# Designing a minibinder for a ribbon-helix-helix protein

The target is a ribbon-helix-helix domain-containing protein from Rhodospirillales.

Target sequence: MGWDDPTGLVADINLRIELRRLADRALEMDNGPLMAILEVAISSLDERISDPSSYVKREHPPQRRSGALICRNVRIDGRRTSVKLEAEFWRVLETLSSELGCSIDELCQTARLRHPDGGLTSAIRVFVLASRDGGARAVKPRTRRQTESYES

Starting binder sequence: MSELIEEVVEVFKRLDPGIASAARAAYLAYIARSRGDDGDSEEISKELEELLRKLYDYYEKRRS

Co-folded model of the target and the binder:
Amino acid sequence: MGWDDPTGLVADINLRIELRRLADRALEMDNGPLMAILEVAISSLDERISDPSSYVKREHPPQRRSGALICRNVRIDGRRTSVKLEAEFWRVLETLSSELGCSIDELCQTARLRHPDGGLTSAIRVFVLASRDGGARAVKPRTRRQTESYES
Amino acid sequence: MSELIEEVVEVFKRLDPGIASAARAAYLAYIARSRGDDGDSEEISKELEELLRKLYDYYEKRRS
Repeated sequence: MGWDDPTGLVADINLRIELRRLADRALEMDNGPLMAILEVAISSLDERISDPSSYVKREHPPQRRSGALICRNVRIDGRRTSVKLEAEFWRVLETLSSELGCSIDELCQTARLRHPDGGLTSAIRVFVLASRDGGARAVKPRTRRQTESYES
Repeated sequence: MSELIEEVVEVFKRLDPGIASAARAAYLAYIARSRGDDGDSEEISKELEELLRKLYDYYEKRRS
């Protein structure tokens, strides 16, 4: 089951995924100018996704808990980092932690590694949504090297 | 590849106009930076100018 999107956060995350895919295709075609435009759009979305104030007001009145931003510290590479996420994102992370036997810190590190182009909060949100849609499957990072022989 | 450009246009239509404007500004800055690159830049610029024209037409129609 998908998530409701009363603030447009899920839509923005999906757009980021589509933009990244198009940027990868532009790179394969050696289209630098198109890549530059796509990278700016991705960066602008990452800034919006990482900024809690972008989605401050939700119009989903049934559960207050679902829309509240919760600030928690996570440890990334030995440094404490403050992360603000909606309660449902933390709940998904806790569920993944239990299912995979990984700490929340390890999941956030994995998210950062999987989505290195944006800020940490954006990477975590993308990771969580991808795991719920079955795209990322919340598994350990795999060997990267699947695109050198790729051609359309 | 015109298919890629059309896909980019469709995604940009779903972006917030402020984000699309930032991407347009970056393109114009890229063009200004590489105007001494005479060869392939004309083809690339034409393709991206068509992208920007399609986005302009789209947003203009929504202003009504």

Every structure and binding outcome here comes from computation, not from experiment.

## The binder's second and third helices and its loops

Trial 1. Is changing the binder's isoleucine 44 to glutamine and leucine 48 to valine predicted to harm or help the complex?

Result: Help, by a large margin. Both positions lie in helix 3. Ile44 packed against the target's Pro33; Gln44 keeps that contact, reaches Asn31 and hydrogen-bonds to the backbone of Asp30. The smaller Val48 still covers the target's Pro33, Leu34 and Ile37. An amide plausibly suits the target's polar loop, though neither change is tested alone. Both carry forward in the current lead.

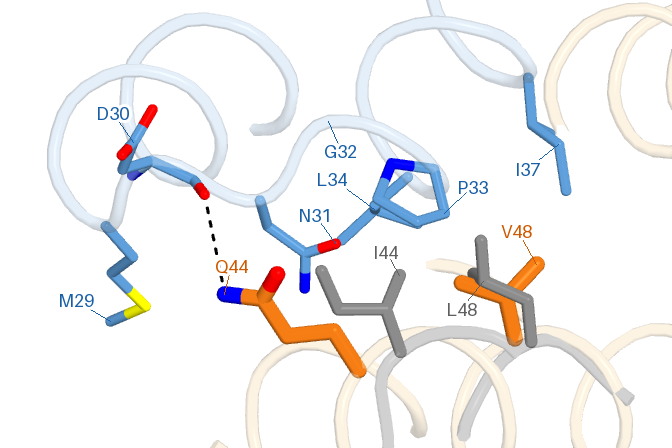
Isoleucine 44 to glutamine and leucine 48 to valine beside target Asp30, Asn31, Pro33, Leu34 and Ile37, with old side chains gray, new ones orange and target residues blue. Here and below, any dashes link polar atoms that lie close in one sampled model; the text follows the consensus of the predictions, so the two can differ.

Trial 2. Suppose alanine 23 goes to tyrosine and aspartate 40 to leucine. Would that upgrade predicted binding?

Result: No, it is a large downgrade. Ala23, in helix 2, sat against the target's Ile37, which tyrosine only grazes. Loop residue 40, previously without a lasting contact, now meets the target's Pro33, but the binder shifts and Val48 leaves the target's Leu34. The ring may be too bulky.

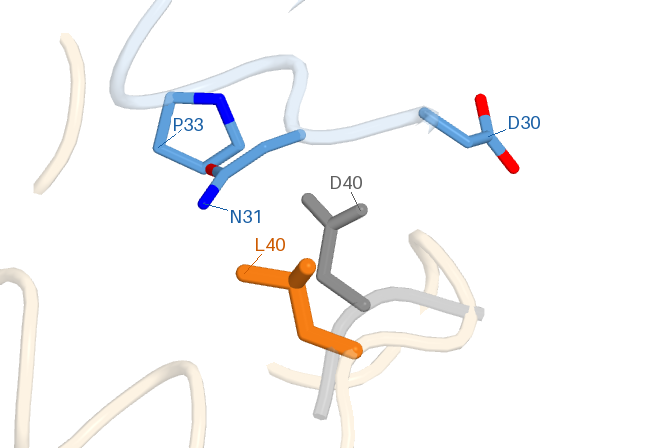
Aspartate 40 to leucine near target Asp30, Asn31 and Pro33.

Trial 3. Does changing leucine 15 to tryptophan and alanine 22 to isoleucine reduce predicted binding?

Result: Yes, greatly, and no reliable arrangement of the complex emerges. The binder's loop residue Leu15 nestled against the target's Leu15 and Leu19, while Ala22 in helix 2 only brushed Val40. Tryptophan may overfill the leucine's space, but either change could be responsible.

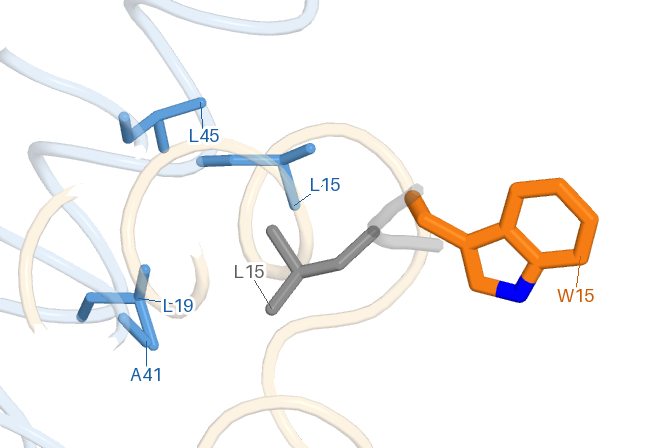
Leucine 15 to tryptophan, overlaid on the earlier pose, near target Leu15, Leu19, Ala41 and Leu45.

Trial 4. What verdict describes the predicted binding effect of alanine 23 to leucine with leucine 52 to phenylalanine?

Result: Decline, and a steep one. Residue 23 trades the target's Ile37 for Val40 and Ala41, while Phe52 in helix 3 newly reaches Ile37. Meanwhile, the binder's Leu4, Leu15 and Ile19 each lose a contact, suggesting that the added bulk disturbs the fit elsewhere.

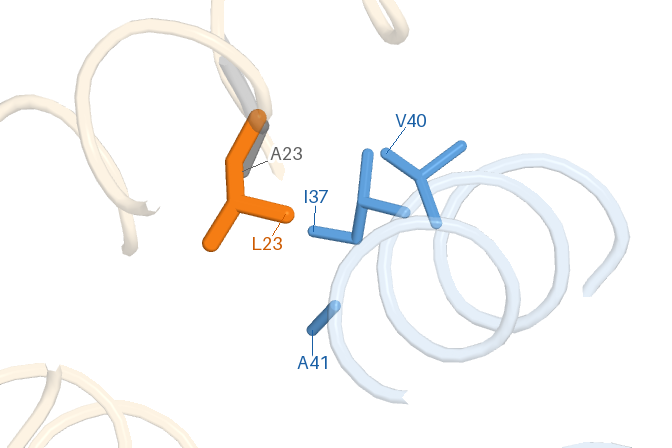
Alanine 23 to leucine near target Ile37, Val40 and Ala41.

## Across the binder's contact face

Trial 5. Does changing leucine 4 to phenylalanine and aspartate 40 to alanine improve the modelled fit?

Result: No, predicted binding worsens. In helix 1, Phe4 keeps leucine's contacts with the target's Leu22, Arg25, Ala26 and Leu34 and adds Met29; Ala40 meets Pro33. However, the binder moves, and its Ile5 and Val8 lose the target's Leu34 and Leu38, respectively. The ring may pry its neighbors away.

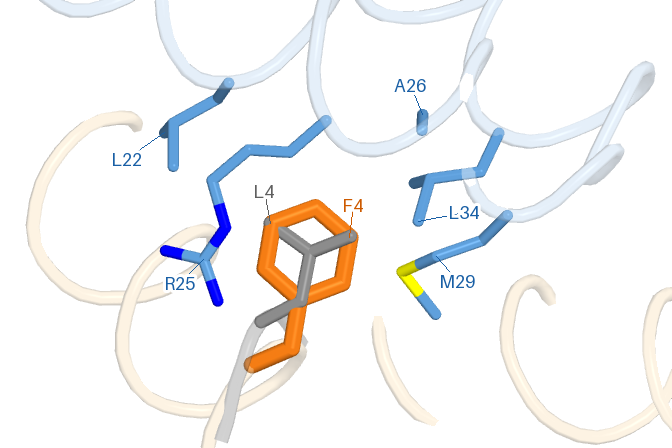
Leucine 4 to phenylalanine among target Leu22, Arg25, Ala26, Met29 and Leu34.

Trial 6. Is alanine 22 to glycine harmful or helpful to the modelled complex?

Result: Neither; it is roughly neutral, and the current lead stays. Both residues merely skim the target's Val40, so the methyl group apparently contributes little.

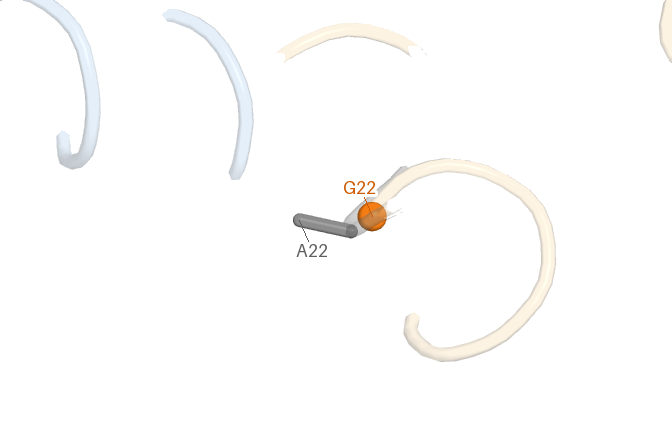
Alanine 22 to glycine, with no target residue close enough to draw.

Trial 7. Suppose glutamate 7 becomes lysine and phenylalanine 12 becomes arginine. Is that a predicted upgrade?

Result: No, a severe downgrade, with no dependable placement of the binder. In helix 1, Glu7 touched the target's Leu22 and formed a salt bridge with Arg25, while Phe12 lay against Ile37 and Ala41. Lysine would face a like charge, and arginine would bring charge into a nonpolar patch. Either could explain the loss.

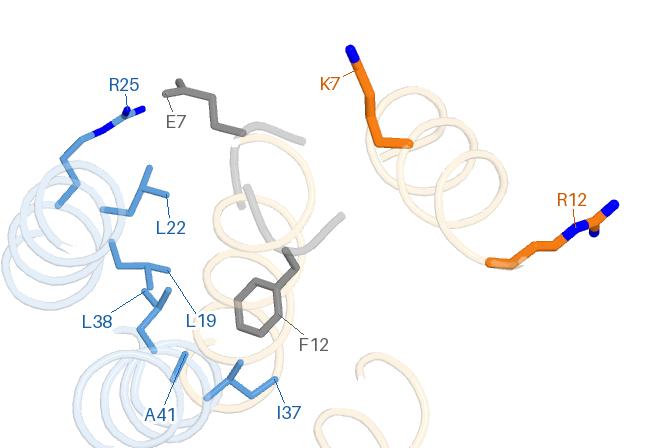
Glutamate 7 to lysine and phenylalanine 12 to arginine, overlaid on the earlier pose, near target Leu22, Arg25, Ile37 and Ala41.

Trial 8. Does changing aspartate 40 to glutamate and valine 48 to leucine reduce predicted binding?

Result: Yes, sharply. Glu40 only grazes the target's Pro33. The restored Leu48 keeps Pro33 and Leu34 but misses Ile37, and the binder shifts. This hints that valine's compactness matters, although the loop change clouds the comparison.

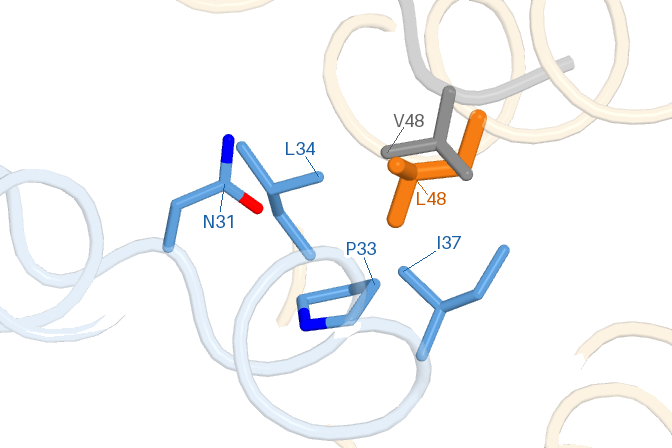
Valine 48 to leucine near target Pro33, Leu34 and Ile37.

Trial 9. What is the predicted binding consequence of aspartate 16 to glutamate with tyrosine 30 to phenylalanine?

Result: Decline. Loop residue 16 hardly reaches the target's Arg48 in either form. Phe30, in helix 2, covers the target's Gly32, Pro33 and Ala36 just as tyrosine did, so the contacts leave the drop unexplained.

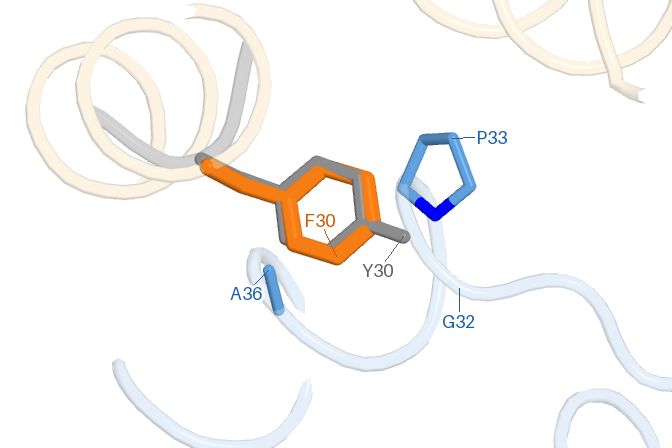
Tyrosine 30 to phenylalanine beside target Gly32, Pro33 and Ala36.

Trial 10. Does leucine 4 to arginine make the modelled interface more complementary?

Result: No, predicted binding worsens greatly, and no credible pose is found. Leucine sat among the target's Leu22, Ala26 and Leu34, beside Arg25. A positive charge probably suits neither the nonpolar pocket nor the neighboring arginine.

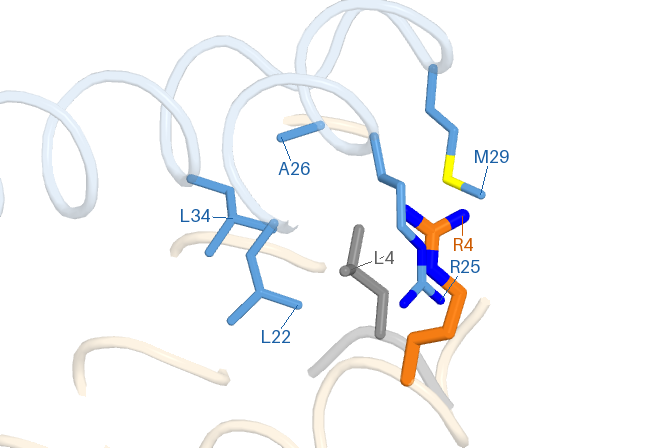
Leucine 4 to arginine, overlaid on the earlier pose, among target Leu22, Arg25, Ala26 and Leu34.

## Around the target's Ile37 and Val40

Trial 11. Is leucine 51 to tyrosine expected to harm or help the complex?

Result: Harm, and badly. Leu51 in helix 3 rested on the target's Ile37, whereas tyrosine makes no lasting contact. The hydrogen bond from Gln44 to the target's Asp30 also disappears. The larger, more polar side chain may unsettle the way this helix sits.

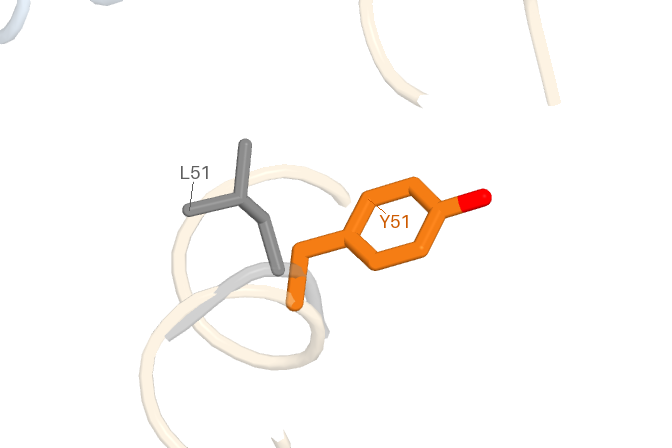
Leucine 51 to tyrosine, with no target residue close enough to draw.

Trial 12. Suppose isoleucine 5 becomes valine and alanine 26 becomes glycine. Would predicted binding get an upgrade?

Result: No, it is more of a wash, and neither change is kept. Residue 5 in helix 1 loosens its contact with the target's Leu34, as does residue 26 in helix 2 with Val40. The binder shifts, and its Phe12 picks up the target's Leu19. These positions seem to tolerate trimming.

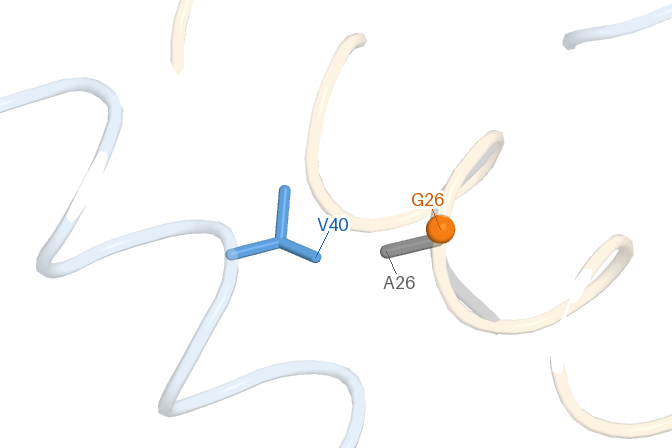
Alanine 26 to glycine near target Val40.

Trial 13. Does alanine 23 to tryptophan reduce predicted binding?

Result: Yes, by a lot. Tryptophan gives up the target's Ile37 and only brushes Val40. The binder moves, and its Ile19 loses the target's Ala41 and Ser44. This lone change agrees with the tyrosine and leucine trials: position 23 probably has room only for something small.

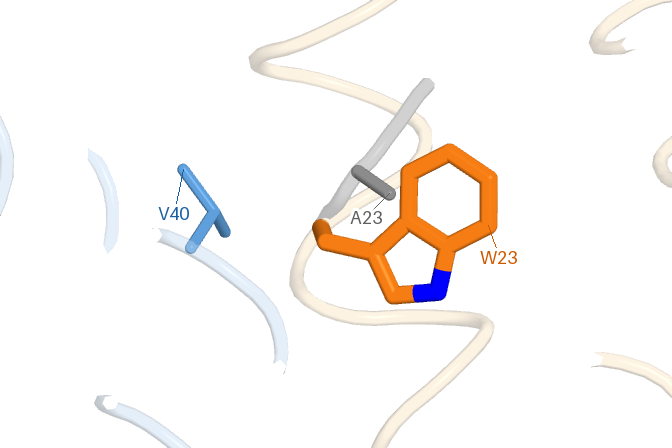
Alanine 23 to tryptophan near target Val40.

## The binder's first helix

Trial 14. Which verdict sums up the predicted binding effect of leucine 4 to phenylalanine with arginine 14 to glutamate?

Result: Decline. Phe4 again adds the target's Met29 while the binder's Val8 loses Leu38. Residue 14 still touches the target's Leu15, but its salt bridge with Glu18 gives way to a pairing of like charges. Both changes may contribute.

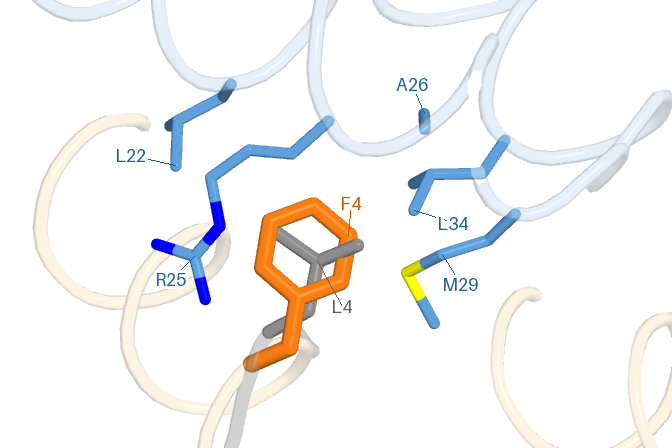
Leucine 4 to phenylalanine among target Leu22, Arg25, Ala26, Met29 and Leu34.

Trial 15. Does valine 11 to arginine improve the modelled fit?

Result: No, predicted binding falls steeply, with no trustworthy pose. Val11 tucked against the target's Glu18, Leu19 and Leu22. Despite the nearby acid, the spot appears too tight and nonpolar for a long, charged side chain.

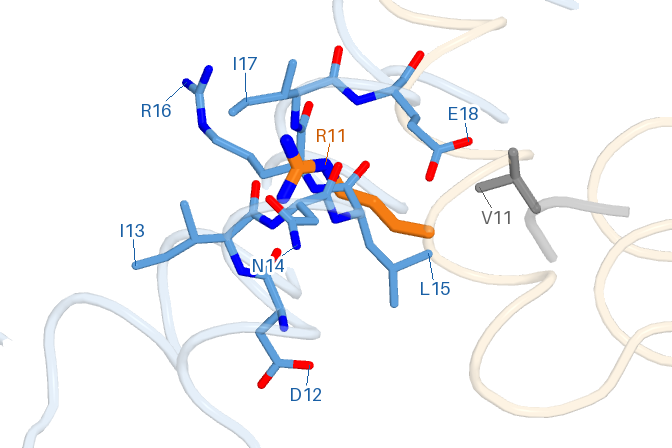
Valine 11 to arginine, overlaid on the earlier pose, near the target stretch from Asp12 to Glu18.

Trial 16. Is changing leucine 4 to tyrosine and valine 48 to tryptophan harmful or helpful to the predicted complex?

Result: Very harmful. Tyr4 hydrogen-bonds to the backbone of the target's Leu22 and gains Met29, but loses Ala26. Trp48 touches the same residues valine did. The binder's Ile5, Glu7 and Val8 each lose a contact, so the new bond may come at the price of crowding.

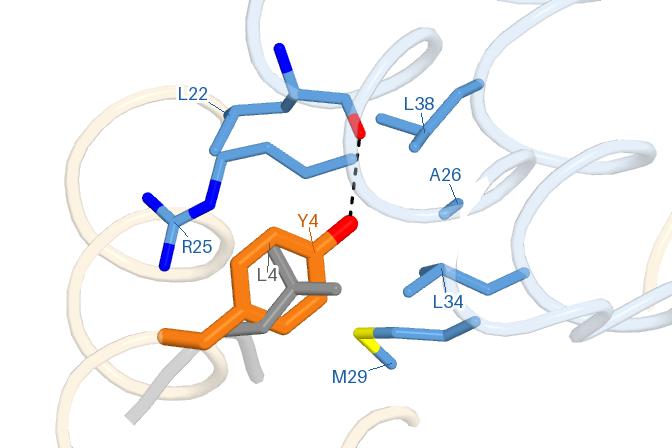
Leucine 4 to tyrosine among target Leu22, Arg25, Met29 and Leu34.

## The binder's second helix and its surroundings

Trial 17. Suppose glutamate 6 becomes arginine and tyrosine 30 becomes phenylalanine. Is that an upgrade in predicted binding?

Result: No, a downgrade. Residue 6 in helix 1 has no lasting target contact either way, and Phe30 keeps tyrosine's partners. Both Phe30 variants fare worse, which hints that the hydroxyl matters, but the contacts do not show why.

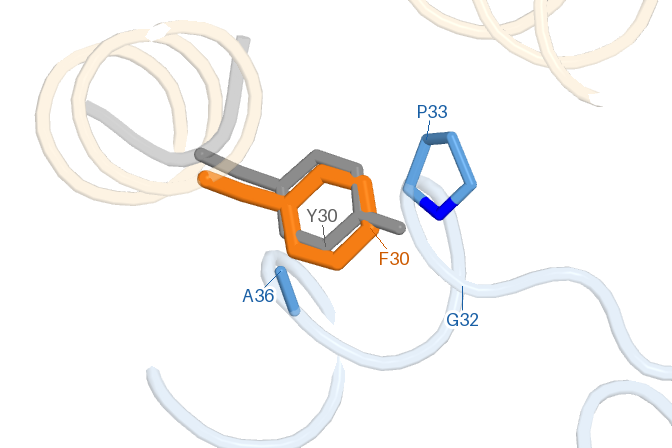
Tyrosine 30 to phenylalanine beside target Gly32, Pro33 and Ala36.

Trial 18. Does changing tyrosine 30 to tryptophan and glutamate 47 to arginine reduce predicted binding?

Result: Yes, heavily. Trp30 still lies over the target's Gly32, Pro33 and Ala36, while residue 47 in helix 3 loses a faint contact with Asn31. Such small contact differences do not account for the drop.

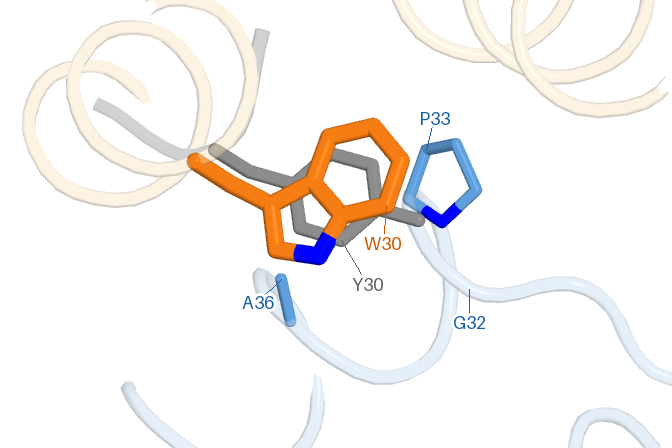
Tyrosine 30 to tryptophan beside target Gly32, Pro33 and Ala36.

Trial 19. What verdict captures the predicted binding consequence of alanine 22 to arginine?

Result: Improvement, and the change is kept. Where alanine only skimmed the target's Val40, arginine hydrogen-bonds to Ser44 and forms a salt bridge with Glu47. Its length and charge seem to reach polar partners beyond the range of alanine or glycine.

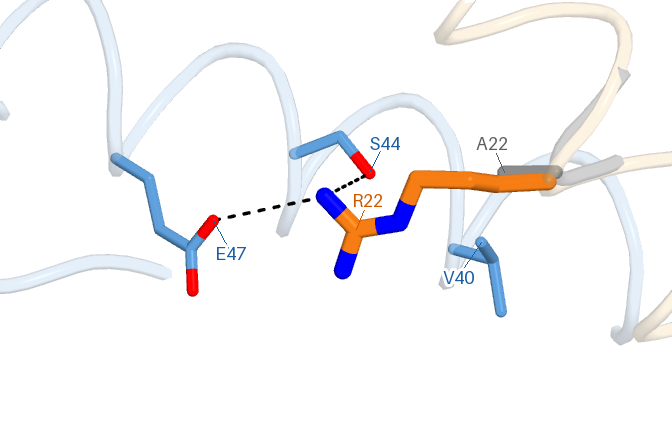
Alanine 22 to arginine near target Val40, Ser44 and Glu47.

## What this target wants from a binder

The best design comes from trial 19 and carries Arg22, Gln44 and Val48. Its modelled interface is confident, and it is predicted to bind far better than the starting design.

Final binder sequence: MSELIEEVVEVFKRLDPGIASRARAAYLAYIARSRGDDGDSEEQSKEVEELLRKLYDYYEKRRS

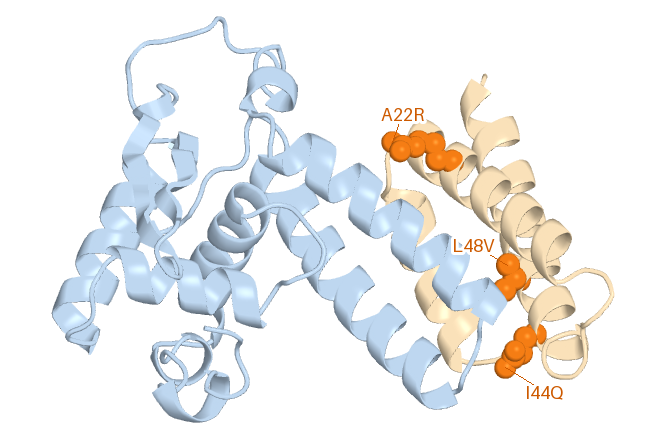
The final complex, with the target pale blue, the binder pale orange and the changed side chains as orange spheres.

The predictions favor a close-fitting nonpolar core. The binder's Leu4, Val8, Val11, Phe12, Leu15 and Ile19 cover the target's helical surface, including Leu19, Leu22, Leu34 and Ala41. The binder's Ala23, Val48 and Leu51 gather around the target's Ile37, and Tyr30 lies over Pro33. Position 23 appears to need a small side chain, and positions 4, 48 and 51 do best with modest aliphatic ones.

At the rim, the predictions favor polar side chains with matching partners: binder Glu7 with target Arg25, binder Gln44 with the backbone of target Asp30, and binder Arg22 with target Ser44 and Glu47.

They disfavor arginine at binder positions 4 and 11 and large rings at 23 and 51. With less certainty, since these changes come in pairs, they also disfavor rings at 4, charge at 12 and replacing Tyr30. An added contact seems of little use when it pushes neighboring residues off the target.